The target is a response regulatory domain-containing protein: MPKILLVGQDVRLLGTRAAVLRKTRAQVNYCLGSQAVGRVKSERPDLVVLCHSLLEGEAESIADDIRKCCKTTKVLMVLSEAGTEFPLQDGKFDAICLSRPDRLIACAKGLLGGPLPHCVQGMKGNGEATLAP

We start from this 90-residue minibinder: GKSKARKRLKKIIPRYFDRLYNRIYVLDEDPSEADKAYRELMSGGNYEEAMKKLRKLIESLDSSRFSKRFRKFLRKLKKALEEEHEKGLI

Predicted structure:
Amino acid sequence: MPKILLVGQDVRLLGTRAAVLRKTRAQVNYCLGSQAVGRVKSERPDLVVLCHSLLEGEAESIADDIRKCCKTTKVLMVLSEAGTEFPLQDGKFDAICLSRPDRLIACAKGLLGGPLPHCVQGMKGNGEATLAP
Amino acid sequence: GKSKARKRLKKIIPRYFDRLYNRIYVLDEDPSEADKAYRELMSGGNYEEAMKKLRKLIESLDSSRFSKRFRKFLRKLKKALEEEHEKGLI
């Protein structure tokens, strides 16, 4: 069973977003930004979802720390439907998606149990043929 | 003035609507009226029209077993919007 750790600053939003992510049948826990790295070390989640409610630079800092302590954990950054208040640094996250639940679910599923490694290999080379329905 | 208040509004409204969209999704409901209300509020449009659209959403969910929790949430959203309206922000 996949494990997701959802991270943000807005507890009520975390609760409702966790309910959305549980539709992937993953085990979903959530925490505040300050707790994220400690929770990753102890829980070893397959996916960390970072919310736009995190402070400026906080998501990138958490992503950097995760990569240092748990290289197998995927990191997803979620943007507000209103867009981001600040530019995000490229290459910090395995994916970025909008906060709408259908977009979030699709992206989370792709990172957790996505297509075989050749879909990833297609990104490295030329992947348009591997994205057919 | 108004630019500082508008900046704060752009933080508050999306946060409430993210929660609203999550609940609509969990309840397997249509987000169309929420989309219309969000567009009205974020574009600086008509507060009364946005509230009209939110009321239509409530009516569409009234027969759901989750309507009490959703109504409670919508009541809080209405209160937050009314406070911003009183301040002249929307």

The site lies along the target's helical stretch from Arg12 to Lys23 and takes in His52, a loop around Glu81, and the segment from Ser99 to Ile105. The binder faces it with its first two helices. Every structure here is a prediction, and every verdict on binding is computed from those structures rather than measured. We compare each mutant with the reference, the best design so far.

We begin with Tyr21Leu/Asn22Glu in the binder's first helix. Tyr21 rests against the target's Arg100, while Asn22 hydrogen-bonds to its Thr16 and touches Val20. Compared with the reference, this pair produces much looser predicted binding. The mutant has no reliable placement on the target, so we cannot apportion the blame.

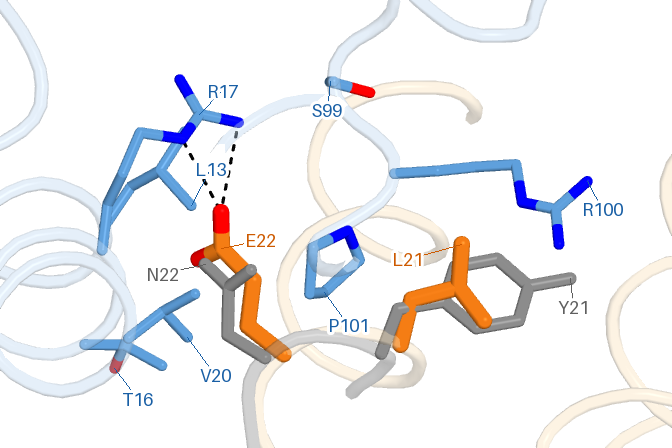
Tyr21Leu/Asn22Glu near the target's Thr16, Val20 and Arg100, with old side chains in gray, new ones in orange and target residues in blue. The close-ups each come from a single predicted structure, whose polar contacts are dashed; the discussion ignores those that don't recur across predictions.

Next comes Tyr25Glu/Met42Gln. Tyr25 lies against the target's Val20, Lys23, Pro101 and Ile105, and Met42, in the second helix, grazes its Ala82. For this mutant, predicted affinity stays about level. Glu25 keeps all four neighbors and forms a salt bridge with Lys23, as does the binder's Asp28, while Gln42 makes no lasting contact. The new charge pairs may make up for the lost ring, but we keep the reference.

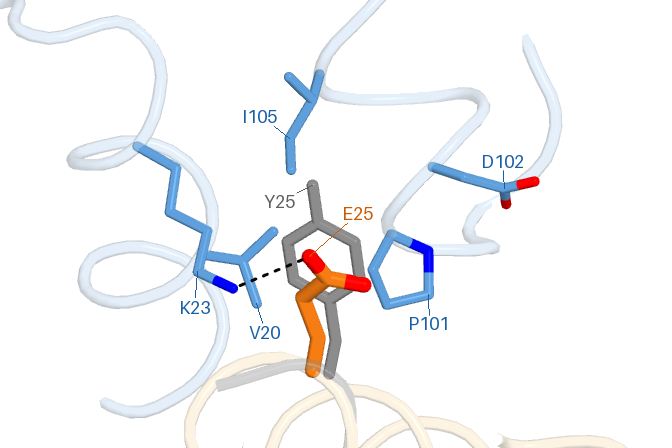
Tyr25Glu with the target's Val20, Lys23, Pro101 and Ile105.

Now take Asn22Asp/Tyr38Leu. Asn22 is the hydrogen-bond partner of the target's Thr16, and Tyr38, in the second helix, brushes its Glu81 and Ala82. In the model, these changes appear to leave binding essentially unaffected. Asp22, nearly the same shape as asparagine, keeps the hydrogen bond and adds a salt bridge to the target's Arg17, while Leu38 loses touch. Gain and loss may cancel, and neither change is kept.

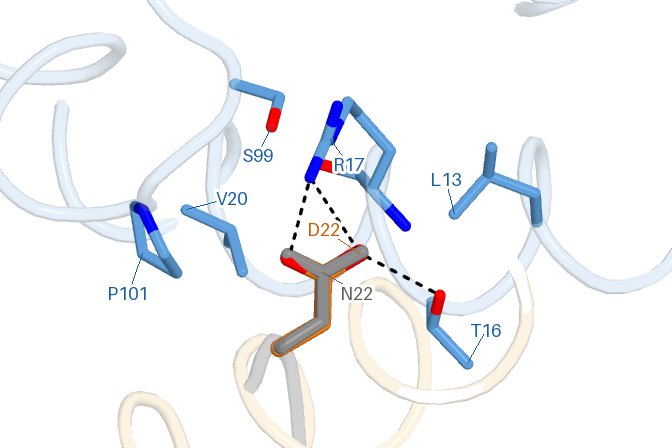
Asn22Asp among the target's Thr16, Arg17 and Val20.

Val26Ala trims a first-helix side chain that sits against the target's Ala19 and Val20. The result is far weaker predicted binding. Ala26 makes no steady contact, and although Tyr25 gains a hydrogen bond to Arg100, the binder's Arg19, Tyr21 and Tyr25 each lose a packing partner. Valine's branched side chain probably helps seat the whole helix.

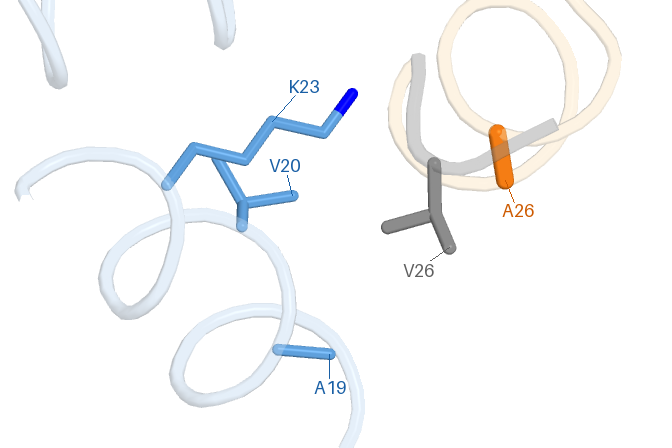
Val26Ala beside the target's Ala19, Val20 and Lys23.

Asp18Tyr/Arg19Trp puts two aromatic rings into the first helix. Asp18 forms a salt bridge with the target's Arg17, hydrogen-bonds to His52 and Ser99, and touches Leu13. Arg19 lies against the target's Leu13 and Arg12, despite sharing the latter's charge. Predicted affinity falls sharply, and no dependable complex emerges. Losing the aspartate's polar network is a plausible cause, though crowding by either ring could contribute.

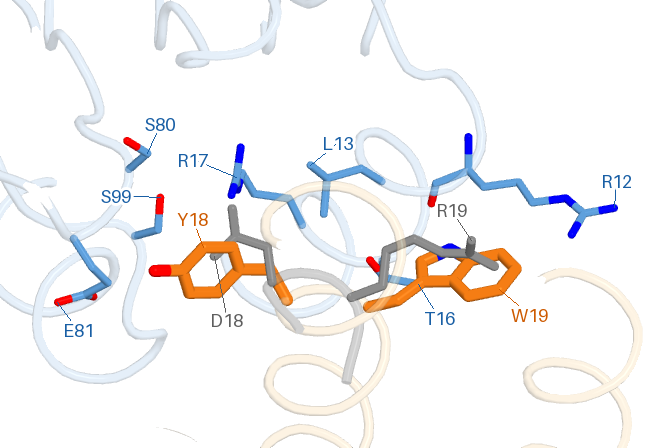
Asp18Tyr/Arg19Trp near the target's Arg12, Leu13, Arg17 and Ser99.

Moving back a turn, we have Pro14Ala/Arg15Lys. Pro14 leans on the target's Ala82, and Arg15 just reaches its Asp10. Modeled together, the changes appear to enhance binding, and this mutant becomes the reference. Ala14 only skims Ser80 and Ala82, and Lys15 stays in faint contact with Asp10, so the contacts do not explain the gain. Replacing a proline may steady the helix, but neither change is tested alone.

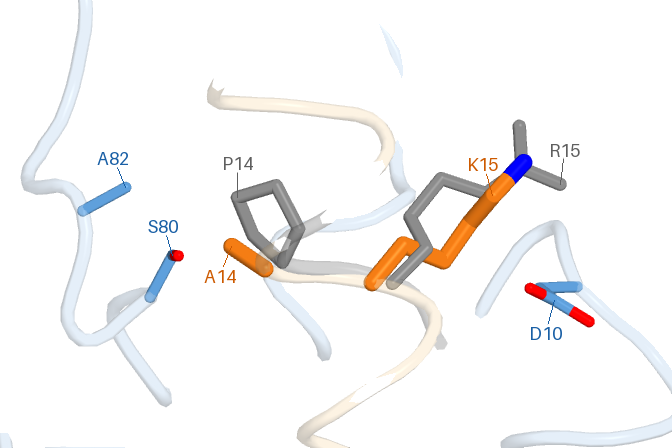
Pro14Ala/Arg15Lys with the target's Asp10, Ser80 and Ala82.

In the second helix, consider Pro31Leu/Asp35Glu. Pro31 grazes the target's Arg100, and Asp35 forms a salt bridge with it. The pair produces much looser predicted binding, with no trustworthy docked arrangement. Glutamate keeps the charge, so perhaps its extra length spoils the geometry, or perhaps the proline matters for the shape of this helix.

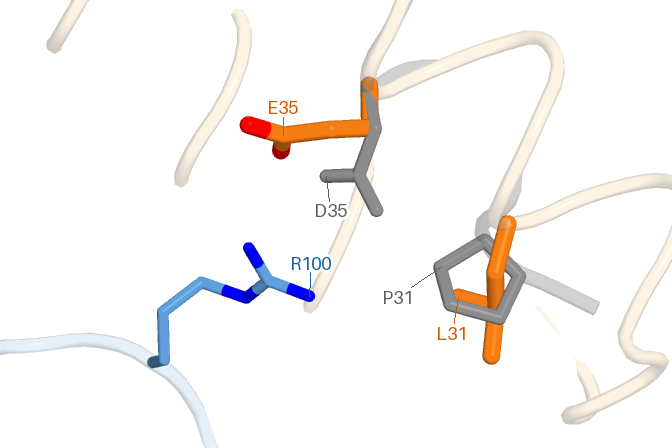
Pro31Leu/Asp35Glu near the target's Arg100, with the mutant laid onto the reference's pose.

Ser60Ala alters a third-helix residue that has no steady contact with the target. Computed affinity holds roughly level. Alanine makes no contact either, and the loss of a backbone hydrogen bond from the binder's Val26 to the target's Lys23 seems to cost little. The reference stands.

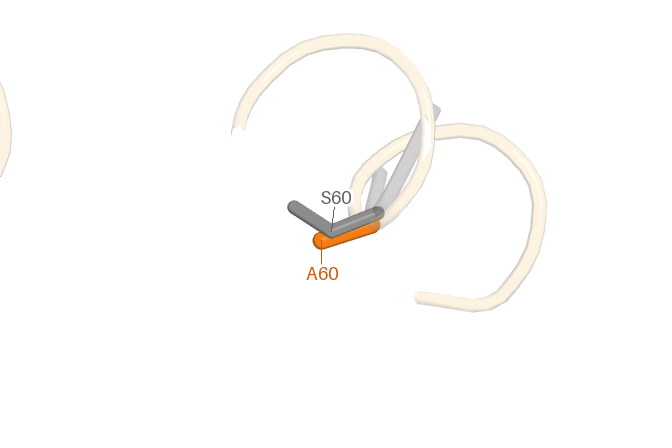
Ser60Ala, with no target residue close enough to be drawn.

Back in the first helix, we try Ala14His/Tyr21Leu. Ala14 lightly touches the target's Ser80 and Ala82, and in this reference Tyr21 contacts both Arg100 and Pro101. The changes appear to impair modeled binding. His14 settles against Ser80 and Tyr25 picks up the target's Asp102, but Leu21 retains only Pro101. Both mutants carrying Leu21 fare poorly, which suggests that a ring against Arg100 is useful, although each includes another change.

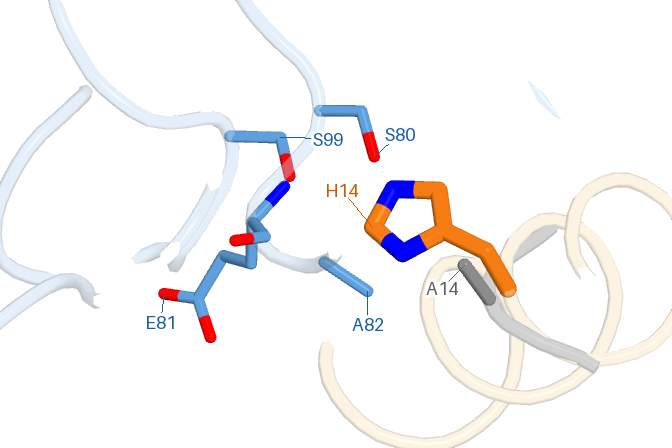
Ala14His beside the target's Ser80, Glu81 and Ala82.

Val26Ser places a small polar group where valine meets the target's Ala19 and Val20 and bonds through its backbone to Lys23. Predicted binding is far looser, and the binder finds no convincing position. Like alanine, serine probably leaves this nonpolar patch poorly covered.

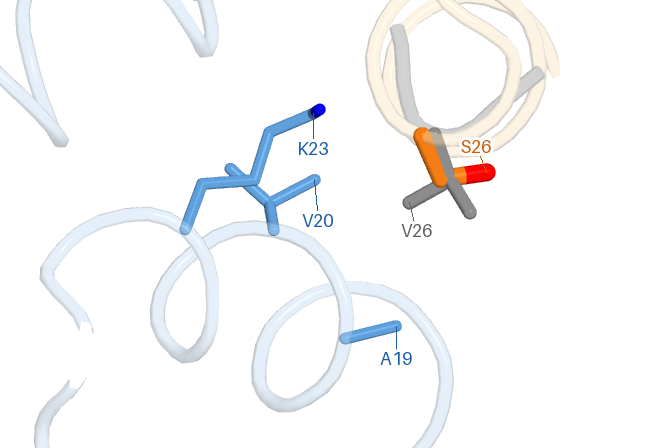
Val26Ser facing the target's Ala19, Val20 and Lys23.

Asp18Ser/Asn22Arg replaces the binder's links to the target's Arg17, His52 and Ser99, and to its Thr16. Predicted affinity drops steeply, and the complex cannot be modeled with confidence. Removing a negative charge and adding a positive one near Arg17 is a likely problem, though we cannot separate the two.

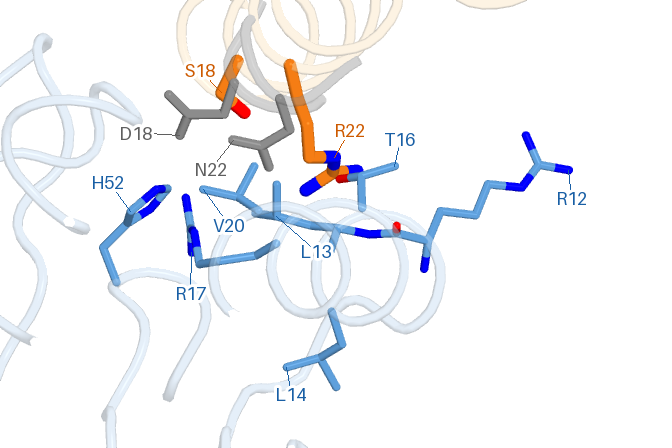
Asp18Ser/Asn22Arg near the target's Thr16, Arg17 and His52, with the mutant laid onto the reference's pose.

Lys7Ser/Asp18Thr pairs a first-helix position that makes no lasting target contact with that same well-connected aspartate. In the model, this appears to weaken binding. Ser7 remains out of contact, and Thr18 keeps only the target's Leu13, losing the salt bridge and both hydrogen bonds. That points to position 18 as the likelier cause.

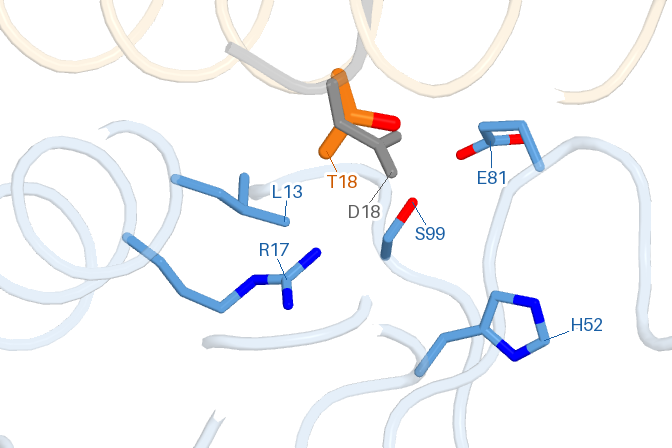
Asp18Thr with the target's Leu13, Arg17, His52 and Ser99.

With Val26Lys, a long, charged side chain takes over valine's place against the target's Ala19 and Val20. It produces much weaker predicted binding and no credible pose. The charge may sit badly on a nonpolar patch close to the target's Lys23. Alanine, serine and lysine all lack valine's compact, greasy bulk, which seems to be what this spot needs.

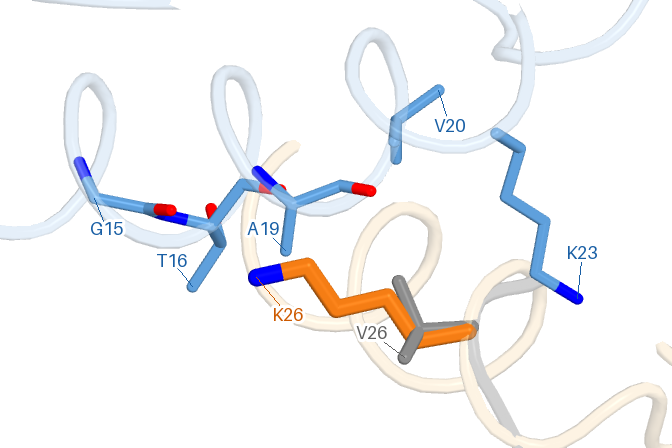
Val26Lys near the target's Ala19, Val20 and Lys23, with the mutant laid onto the reference's pose.

Now consider Lys7Pro/Arg23Glu, both in the first helix. Lys7 has no steady partner, and the binder's Arg23 rests against the target's Thr16. Predicted affinity stays about where it was. Pro7 makes no contact and Glu23 only brushes Thr16, so both positions look peripheral. We keep neither change.

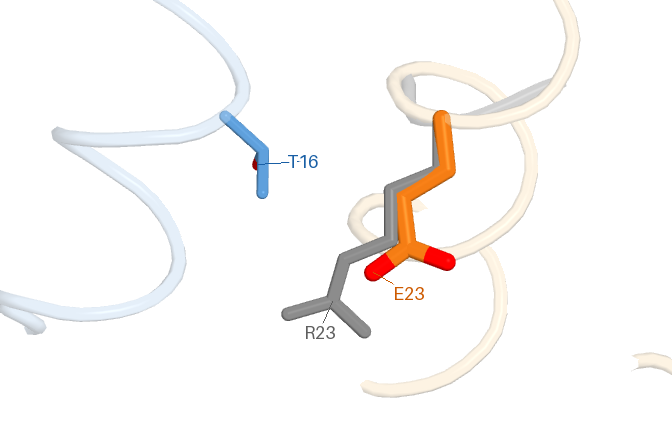
Arg23Glu beside the target's Thr16.

Asp18Gln/Tyr25Phe changes the partner of the target's Arg17, His52 and Ser99, along with the ring that covers its Val20, Lys23, Pro101 and Ile105. The pair appears to impair predicted binding. Phe25 keeps all four contacts. Gln18 hydrogen-bonds to Arg17 and touches Leu13 and Ser99, but the salt bridge and the hydrogen bonds to His52 and Ser99 are gone. The binder's Lys76 also comes close to the like-charged Arg12 of the target. Losing the aspartate is again the likelier explanation.

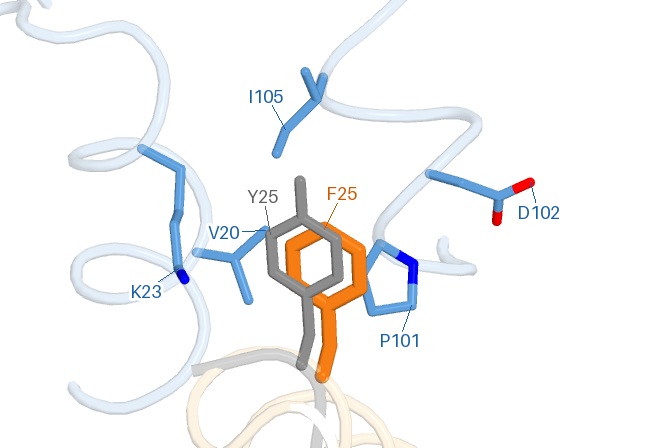
Tyr25Phe among the target's Val20, Lys23, Pro101 and Ile105.

Tyr38Lys changes a second-helix residue that, in this reference, lies against the target's Glu81. It produces tighter predicted binding and becomes the reference. Lys38 keeps the contact and adds a salt bridge to Glu81, while the binder's Ile13 gains contact with Ala82 and Val26 gives up its backbone bond to Lys23. The charge pairing, which neither tyrosine nor leucine can offer, probably explains the gain.

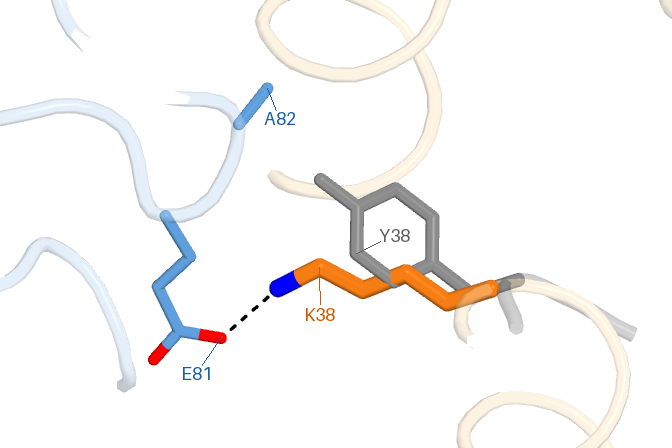
Tyr38Lys with the target's Glu81 and Ala82.

The best design overall therefore carries Pro14Ala/Arg15Lys/Tyr38Lys. Its interface is confidently modeled, and it is predicted to bind far better than the starting design: GKSKARKRLKKIIAKYFDRLYNRIYVLDEDPSEADKAKRELMSGGNYEEAMKKLRKLIESLDSSRFSKRFRKFLRKLKKALEEEHEKGLI

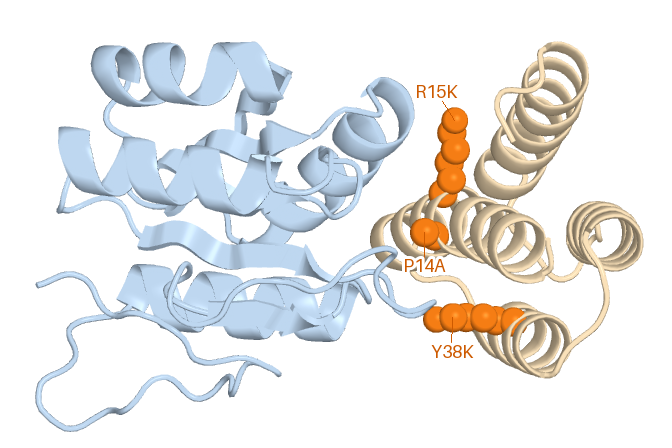
The whole final complex, with the target in pale blue, the binder in pale orange and the side chains that differ from the start as orange spheres.

So what does this target want? The predictions favor a first helix anchored by Asp18, whose short acidic side chain engages the target's Arg17, His52 and Ser99, and by Val26, compact and nonpolar against its Ala19 and Val20. Between them, they favor keeping Tyr21 against Arg100 and Pro101, and a small hydrogen-bonding residue, asparagine or aspartate, at position 22 for Thr16. Position 25 contacts several target residues but seems more forgiving, and alanine and lysine do well together at 14 and 15. On the second helix, the predictions favor matched charges, with Asp35 facing the target's Arg100 and Lys38 facing its Glu81.

They argue against small or charged side chains at 26 and, on the evidence of paired changes, against neutral ones at 18, long charged ones at 22, leucine at 21, and altering Pro31 and Asp35 together.